User: The target is an OsmC family protein, and the binder is an 81-residue minibinder.

Target sequence: METKVVWDGKMQFTGTTPSNFNIVMDAVPEHGGENKGPAPMELIPVALGGCTGMDVISILNKMKEKVEHFEMRITTERATEHPKVYTKVHIEYIFKGENLNEENIKKAIELSQNKYCSVSAILRGTAEVTYSYKIL

Starting binder: QTAEEELERLYEMGLELLEEFLEDPSAFSYGHLGDDLEFFEMMLDMLVDNAENVGADEEVTEEYIEKIEEMKEYAREKLAQ

Structure prediction before any mutation:
């Protein structure tokens, strides 16, 4: 599978995934950009949310959980010296729904974080990855 | 309503998952390196965990758990054909 990243000029780059979706990246003006898209490092927590989110919602759907709202809030810390890798990542999973089974939610998150989520596994190479959940 | 009724519901959920898996194994493949059978089996493991927590008679619980565990072997046999 091939991902293509093309320089658009200045600091802007357009990535094209193997599935033919485009993602525009840029930098803020302080770093020579025009703020036309997220910085590359910002995509990592977004990818994390997508990866673990798909695991969690797939599991809960198979368990017939009636999830009406699901979001994740991800906070990060980076090293102070180069390369400024993520050193801490925390994922707060937030659910709202009808008669949700808390044990199923806990297990879905554990399965994602300990087995299925490749992005979490990659990040654990340099970061402590922690998580919590809230049911509204 | 009763503990045994809840065990029966979990067993029926297992049969539904098995039917979904046999009809289209890729329904159990969401972006991780494609082991549809492993994911299906993990879903059945969640049903077993739920059954353990129902609080029904131990021998009845074990009978339902065994029925759910047998679905794993049945799926493996069908996938091999």
């Amino acid at each position: 599978m091939e991902t293509k990243v093309v320089w658009d000029g200045k600091m802007q780059f357009t990535g094209t995934t193997p599935s033919n979706f485009n993602i525009v990246m840029d930098a803020v003006p302080e770093h020579g950009g025009e703020n036309k898209g997220p910085a590359p490092m910002e995509l990592i927590p977004v990818a994390l949310g997508g990866c673990t989110g798909m695991d969690v919602i797939s599991i809960l759907n198979k368990m017939k959980e009636k999830v009406e709202h699901f979001e994740m809030r991800i906070t990060t810390e980076r090293a102070t010296e180069h390369p400024k890798v993520y050193t801490k990542v925390h994922i707060e999973y937030i659910f709202k729904g009808e008669n949700l089974n808390e044990e199923n939610i806990k297990k879905a998150i554990e399965l994602s974080q300990n087995k299925y989520c490749s992005v979490s596994a990659i990040l654990r190479g340099t970061a402590e990855v922690t998580y919590s959940y809230k049911i509204l | 309503q009763t503990a045994e009724e809840e065990l029966e519901r979990l067993y029926e959920m297992g049969l539904e998952l098995l039917e979904e898996f046999l009809e289209d194994p890729s329904a159990f493949s969401y972006g991780h390196l494609g082991d549809d059978l492993e994911f299906f089996e993990m879903m059945l493991d969640m049903l077993v965990d739920n059954a353990e927590n129902v609080g029904a008679d131990e021998e009845v619980t074990e009978e339902y758990i065994e029925k759910i565990e047998e679905m794993k072997e049945y799926a493996r046999e069908k996938l091999a054909q």

Where do they meet?

Model: The target's site is mostly helical, with hydrophobic I59, M63, L111 and Y116 among lysines K62, K64, K107 and K115. The binder covers it with two helices and a loop. Every structure and outcome here comes from computation, and none from measurement.

User: Binder M43, in helix 2, rests against target I59, K62 and M63. What does M43L do?

Model: Predicted affinity rises, and this mutant becomes the current lead. Leucine touches the same residues, so its less flexible side chain may simply fit them better.

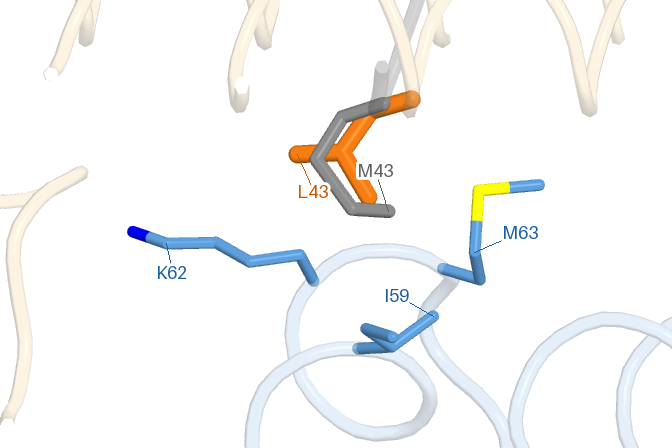
M43L beside target I59, K62 and M63, with the old side chain gray, the new one orange and target residues blue. In every panel, a dashed line is a polar contact in that particular model; only those that persist from model to model count as bonds in the text.

User: What about L17D, where helix 1 touches target K62?

Model: Predicted binding is about the same, so the lead stays. Aspartate only grazes K62, suggesting that leucine's contact contributes little.

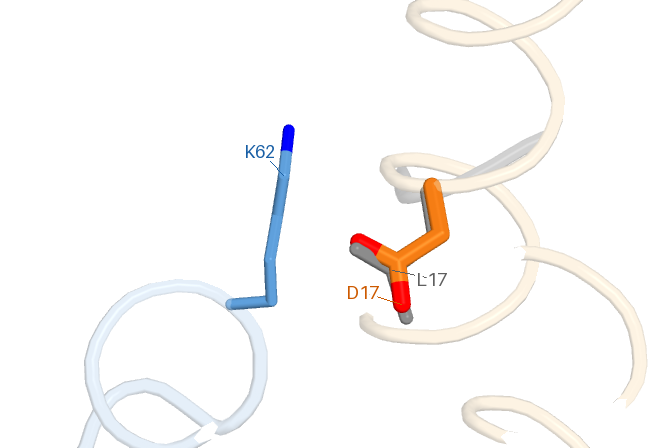
L17D beside target K62.

User: Binder M13, also in helix 1, contacts target M63 and K64. How does M13I fare?

Model: It is predicted to bind far more tightly and is carried forward. Isoleucine touches only K64, while binder Y30 gains target K62 and binder M42 trades target I59 for K115. The interface may settle differently, though these contacts hardly explain so large a gain.

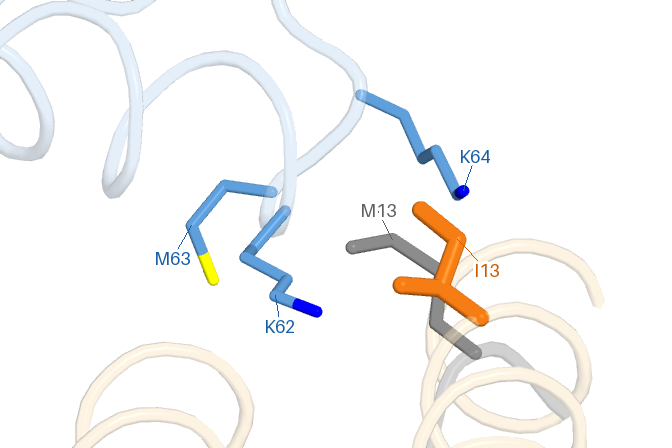
M13I with target K62, M63 and K64.

User: And E16P, at helix 1's salt bridge to target K64?

Model: This replacement is predicted to weaken binding. Proline makes no lasting target contact; losing the charge pair and straining the helix could both contribute.

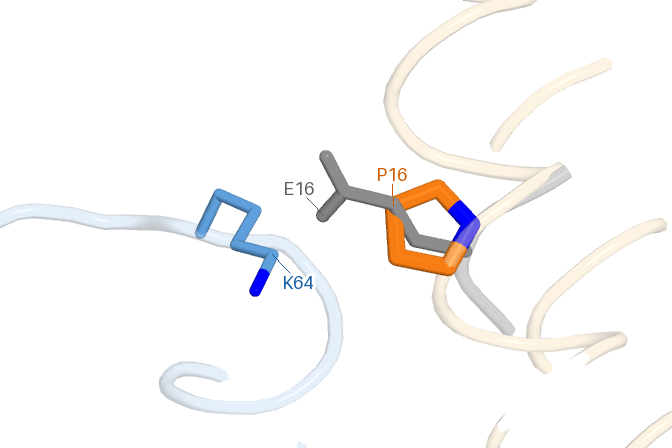
E16P beside target K64.

User: Suppose I13M, L17Q, L33P and M42D come together. On the target, I13 touches K64, L17 touches K62, loop residue L33 meets D55 and Y116, and helix 2's M42 meets L111, K115 and Y116.

Model: Predicted affinity holds level, and the lead stays. P33 leaves the target, M13 regains M63, and Q17 hydrogen-bonds to K62's backbone. D42 keeps L111, forms a salt bridge with K115 and hydrogen-bonds to Y116. These polar bonds may offset giving up isoleucine.

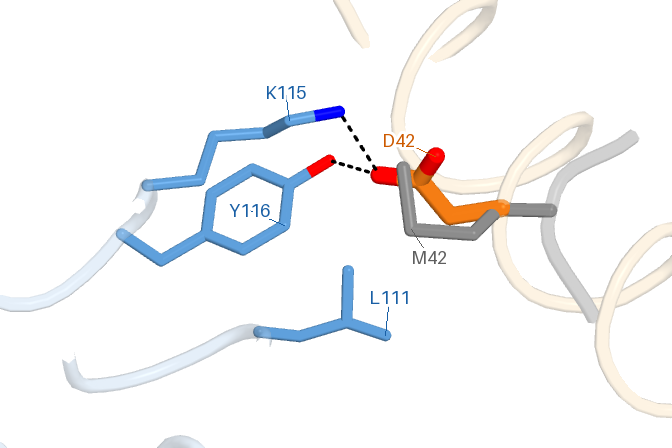
M42D with target L111, K115 and Y116.

User: What if M42D accompanies Y30Q, L33E and L43M? Binder loop residue Y30 lies against target S58 and K62, and L43 against K62 and M63.

Model: Predicted binding hardly changes, so none is kept. Q30 and E33 lose hold of the target, M43 touches I59 and K62, and D42 repeats its polar bonds. Gains and losses may cancel.

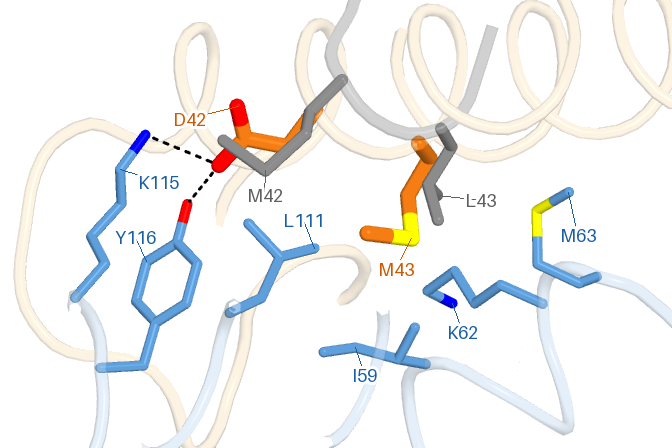
M42D and L43M with target I59, K62, M63, L111, K115 and Y116.

User: How about E16D, F28I, L33Y and L43W? Binder loop residue F28 leans on target K62; the others contact target K64, D55, Y116, K62 and M63.

Model: Predicted affinity falls sharply, and no reliable binding arrangement emerges. Tryptophan may crowd position 43, but no single replacement can be blamed.

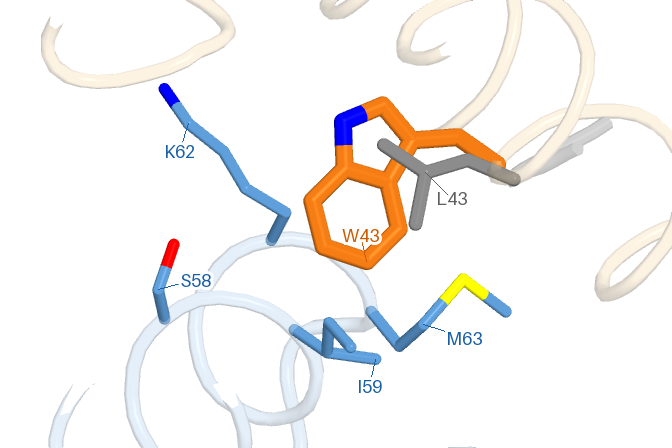
L43W with target S58, I59, K62 and M63.

User: Consider L17V, L33V, L43I and L47Y. Binder L47, in helix 2, touches target M63; the other leucines cover target D55, K62, M63 and Y116.

Model: This mutant is predicted to bind about as tightly, leaving the lead in place. V17 only brushes the target, V33 retains Y116, and I43 meets I59 and K62. Y47 keeps M63 and hydrogen-bonds to K62's backbone, perhaps balancing losses that include binder E16's salt bridge.

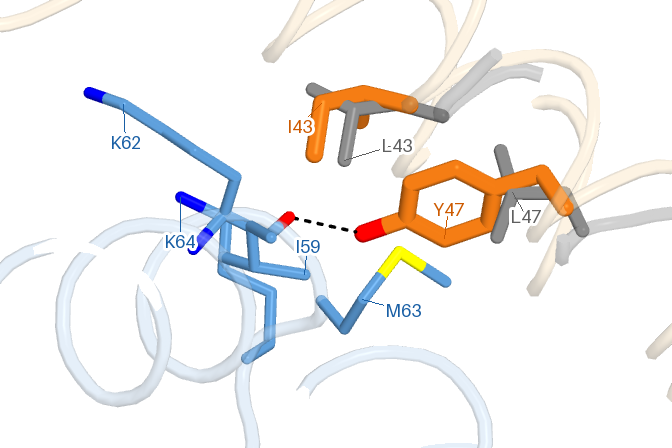
L43I and L47Y with target I59, K62, M63 and K64.

User: What of I13Q, L17W, E38V and M46V? The first two positions touch target K64 and K62. In helix 2, E38 pairs with target K115, while M46 contacts I59, M63, N104 and K107.

Model: Together they are predicted to destabilize the complex greatly. The binder cannot be placed with confidence, so new contacts are unknown. Removing a charge pair while shortening a central side chain is a plausible cause.

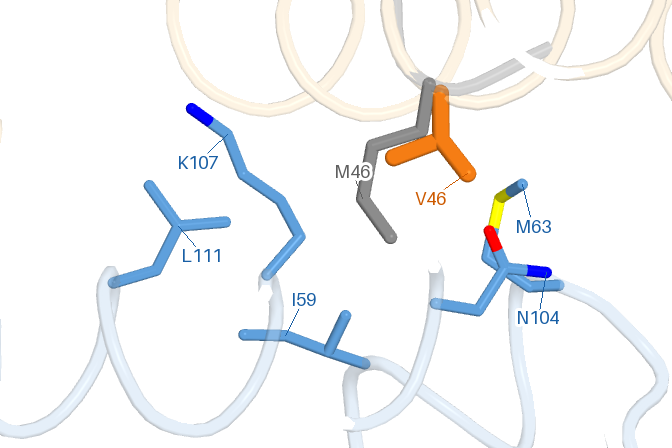
M46V, overlaid on the earlier design's pose, with target I59, M63, N104, K107 and L111.

User: Binder loop residue D35 has no consistent target contact. What happens with D35R?

Model: It is predicted to diminish binding. Arginine just skims target Y116, while binder Y30 loses target K62 and binder L33 loses target D55, suggesting a disturbed loop.

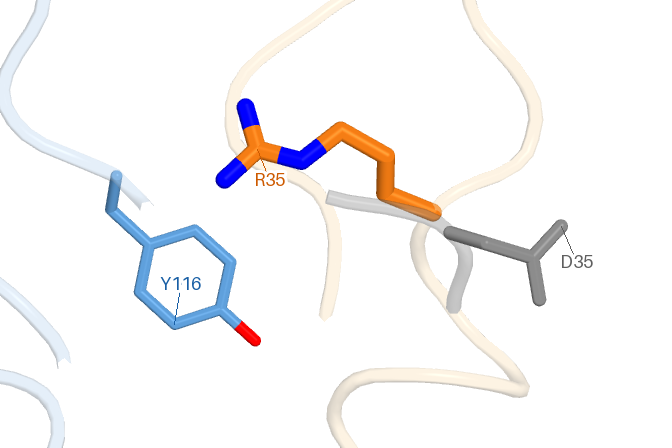
D35R beside target Y116.

User: And G31F, at another loop position without a regular target partner?

Model: Predicted affinity falls. Phenylalanine reaches target M54, but binder Y30 loses target K62. In this setting, the added contact may not repay rearranging the loop.

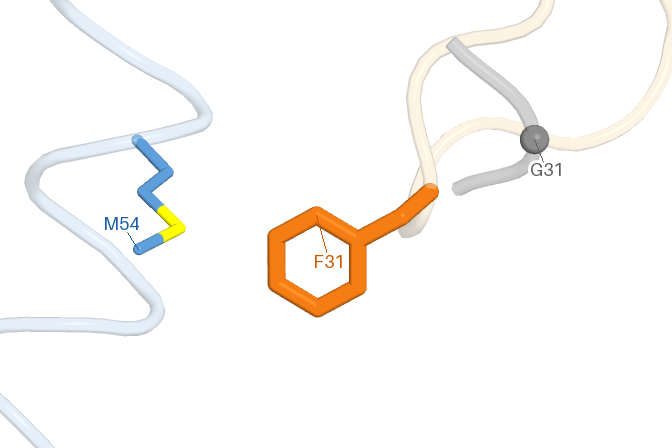
G31F beside target M54.

User: What about L17W, F28P, L33D and L43M, whose original residues contact target K62, M63, D55 and Y116?

Model: This mutant is predicted to bind more weakly. W17 lies against target K62 and M63 and bonds to K62's backbone, and M43 adds I59. However, P28 and D33 both disengage, and those loop losses may contribute alongside the return to methionine.

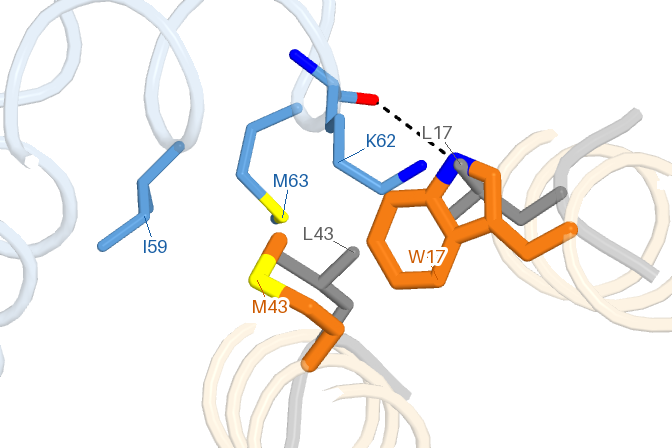
L43M and L17W with target I59, K62 and M63.

User: Binder E38 forms a salt bridge with target K115. What does E38Y do?

Model: It is predicted to weaken binding greatly. Tyrosine rests against K115 without pairing with its charge, and binder M42 loses that lysine too. A negative charge here probably matters.

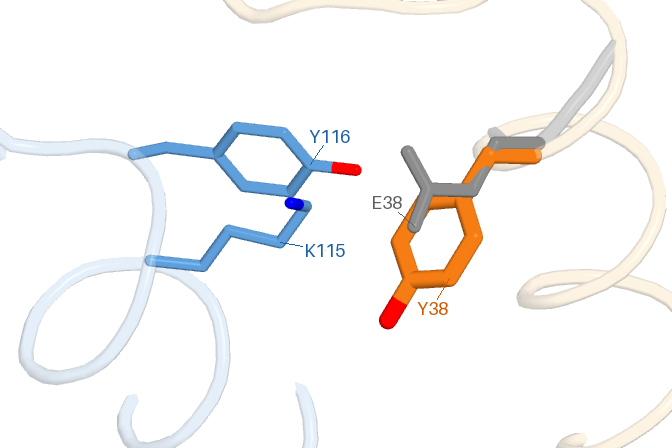
E38Y with target K115 and Y116.

User: And F39M, where helix 2 meets target I59 and K62?

Model: Predicted affinity falls. Methionine keeps I59 but exchanges K62 for Y116, and binder Y30 also loses K62. The rigid aromatic ring may fill this space better.

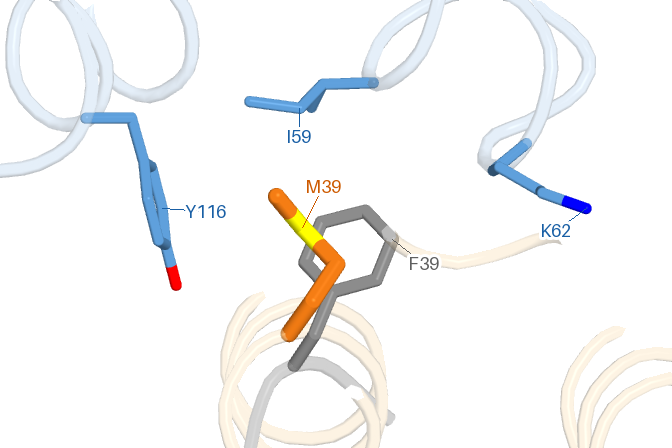
F39M with target I59, K62 and Y116.

User: What does L43M do alone, given that this leucine touches target K62 and M63?

Model: The reversal is predicted to diminish binding substantially. Methionine keeps both contacts and adds I59, while binder Y30 loses target K62. As with the original M43L replacement, shape seems to matter more than reach.

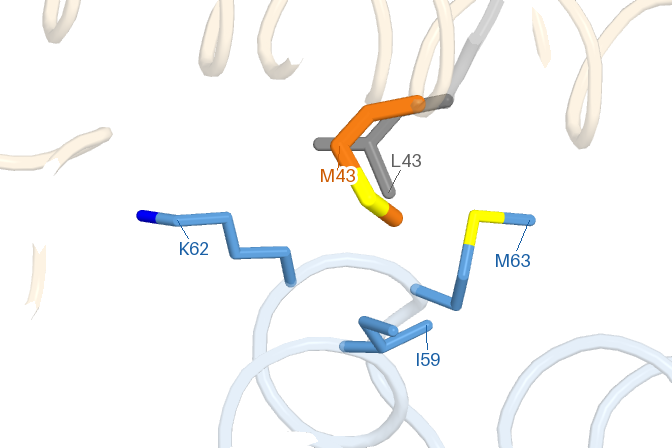
L43M with target I59, K62 and M63.

User: Suppose G31F, D35R, M42D and D49M are combined. In the current lead, M42 touches target L111, K115 and Y116, while G31, D35 and helix 2's D49 have no stable partners.

Model: The combination is predicted to strengthen binding and becomes the current lead. F31 meets target M54, and M49 meets E103. R35 lies along target K115 and Y116, bonding to K115's backbone. D42 touches L111, pairs with K115 and hydrogen-bonds to Y116. Binder F28 and H32 gain hydrogen bonds to target K62 and D55, respectively, although Y30 loses its contacts.

G31F and D35R each lower predicted affinity alone, so the replacements may support one another. D49M is never tested alone, nor is M42D, so neither can take the credit.

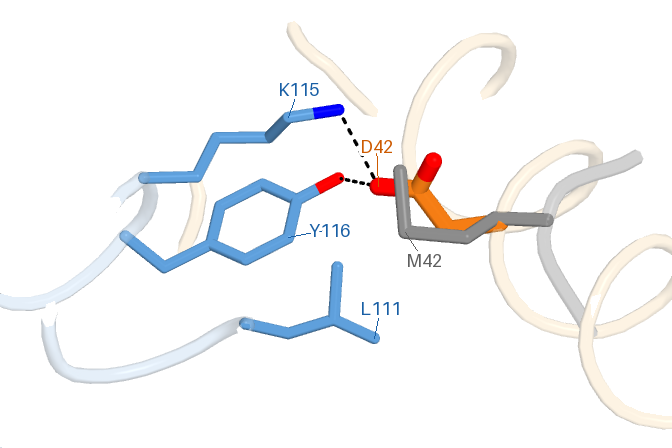
M42D with target L111, K115 and Y116.

User: With binder R35 now against target K115 and Y116, what does R35T do?

Model: It is predicted to destabilize the complex, so arginine stays. Threonine makes no persistent contact, and binder F28 and F39 lose backbone hydrogen bonds to the target. Arginine's reach apparently helps in these surroundings, though it does not in the earlier lead.

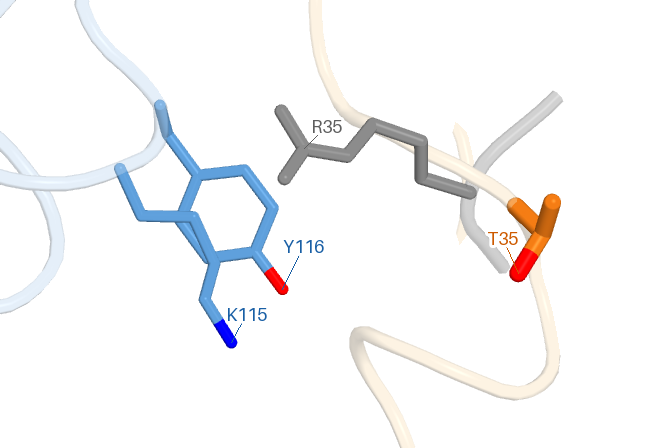
R35T with target K115 and Y116.

User: Which design is best overall?

Model: The one carrying M13I, G31F, D35R, M42D, M43L and D49M. It is predicted to bind far more tightly than the start, with a confidently modelled interface.

Final binder: QTAEEELERLYEIGLELLEEFLEDPSAFSYFHLGRDLEFFEDLLDMLVMNAENVGADEEVTEEYIEKIEEMKEYAREKLAQ

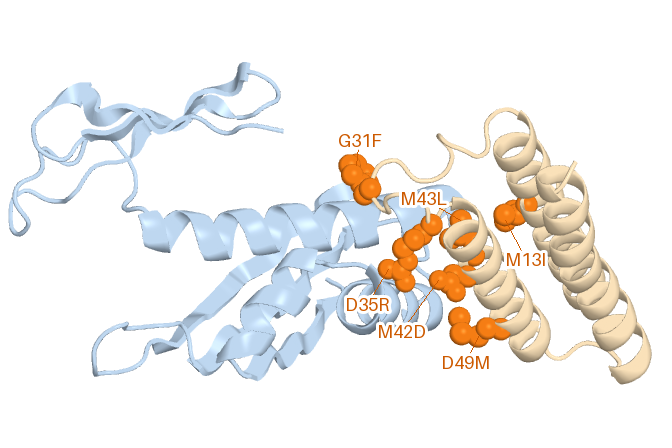
The whole final complex, with the target pale blue, the binder pale orange and side chains that differ from the start as orange spheres.

User: What does this target want from a binder?

Model: The predictions favor a hydrophobic center over target I59, K62 and M63, with phenylalanine at binder position 39 and leucine at 43, alongside M46 and L47. They also favor isoleucine at 13, beside target K64. Acidic side chains suit the surrounding lysines: binder E16 pairs with K64, E20 with K62, and E38 and D42 with K115. Binder F31, R35, D42 and M49 are favored as a set, while position 17 appears tolerant.

They disfavor methionine at 13, 39 or 43, proline at 16, tyrosine in place of E38's charge, adding F31 or R35 alone, and shortening R35 to threonine once that set is in place.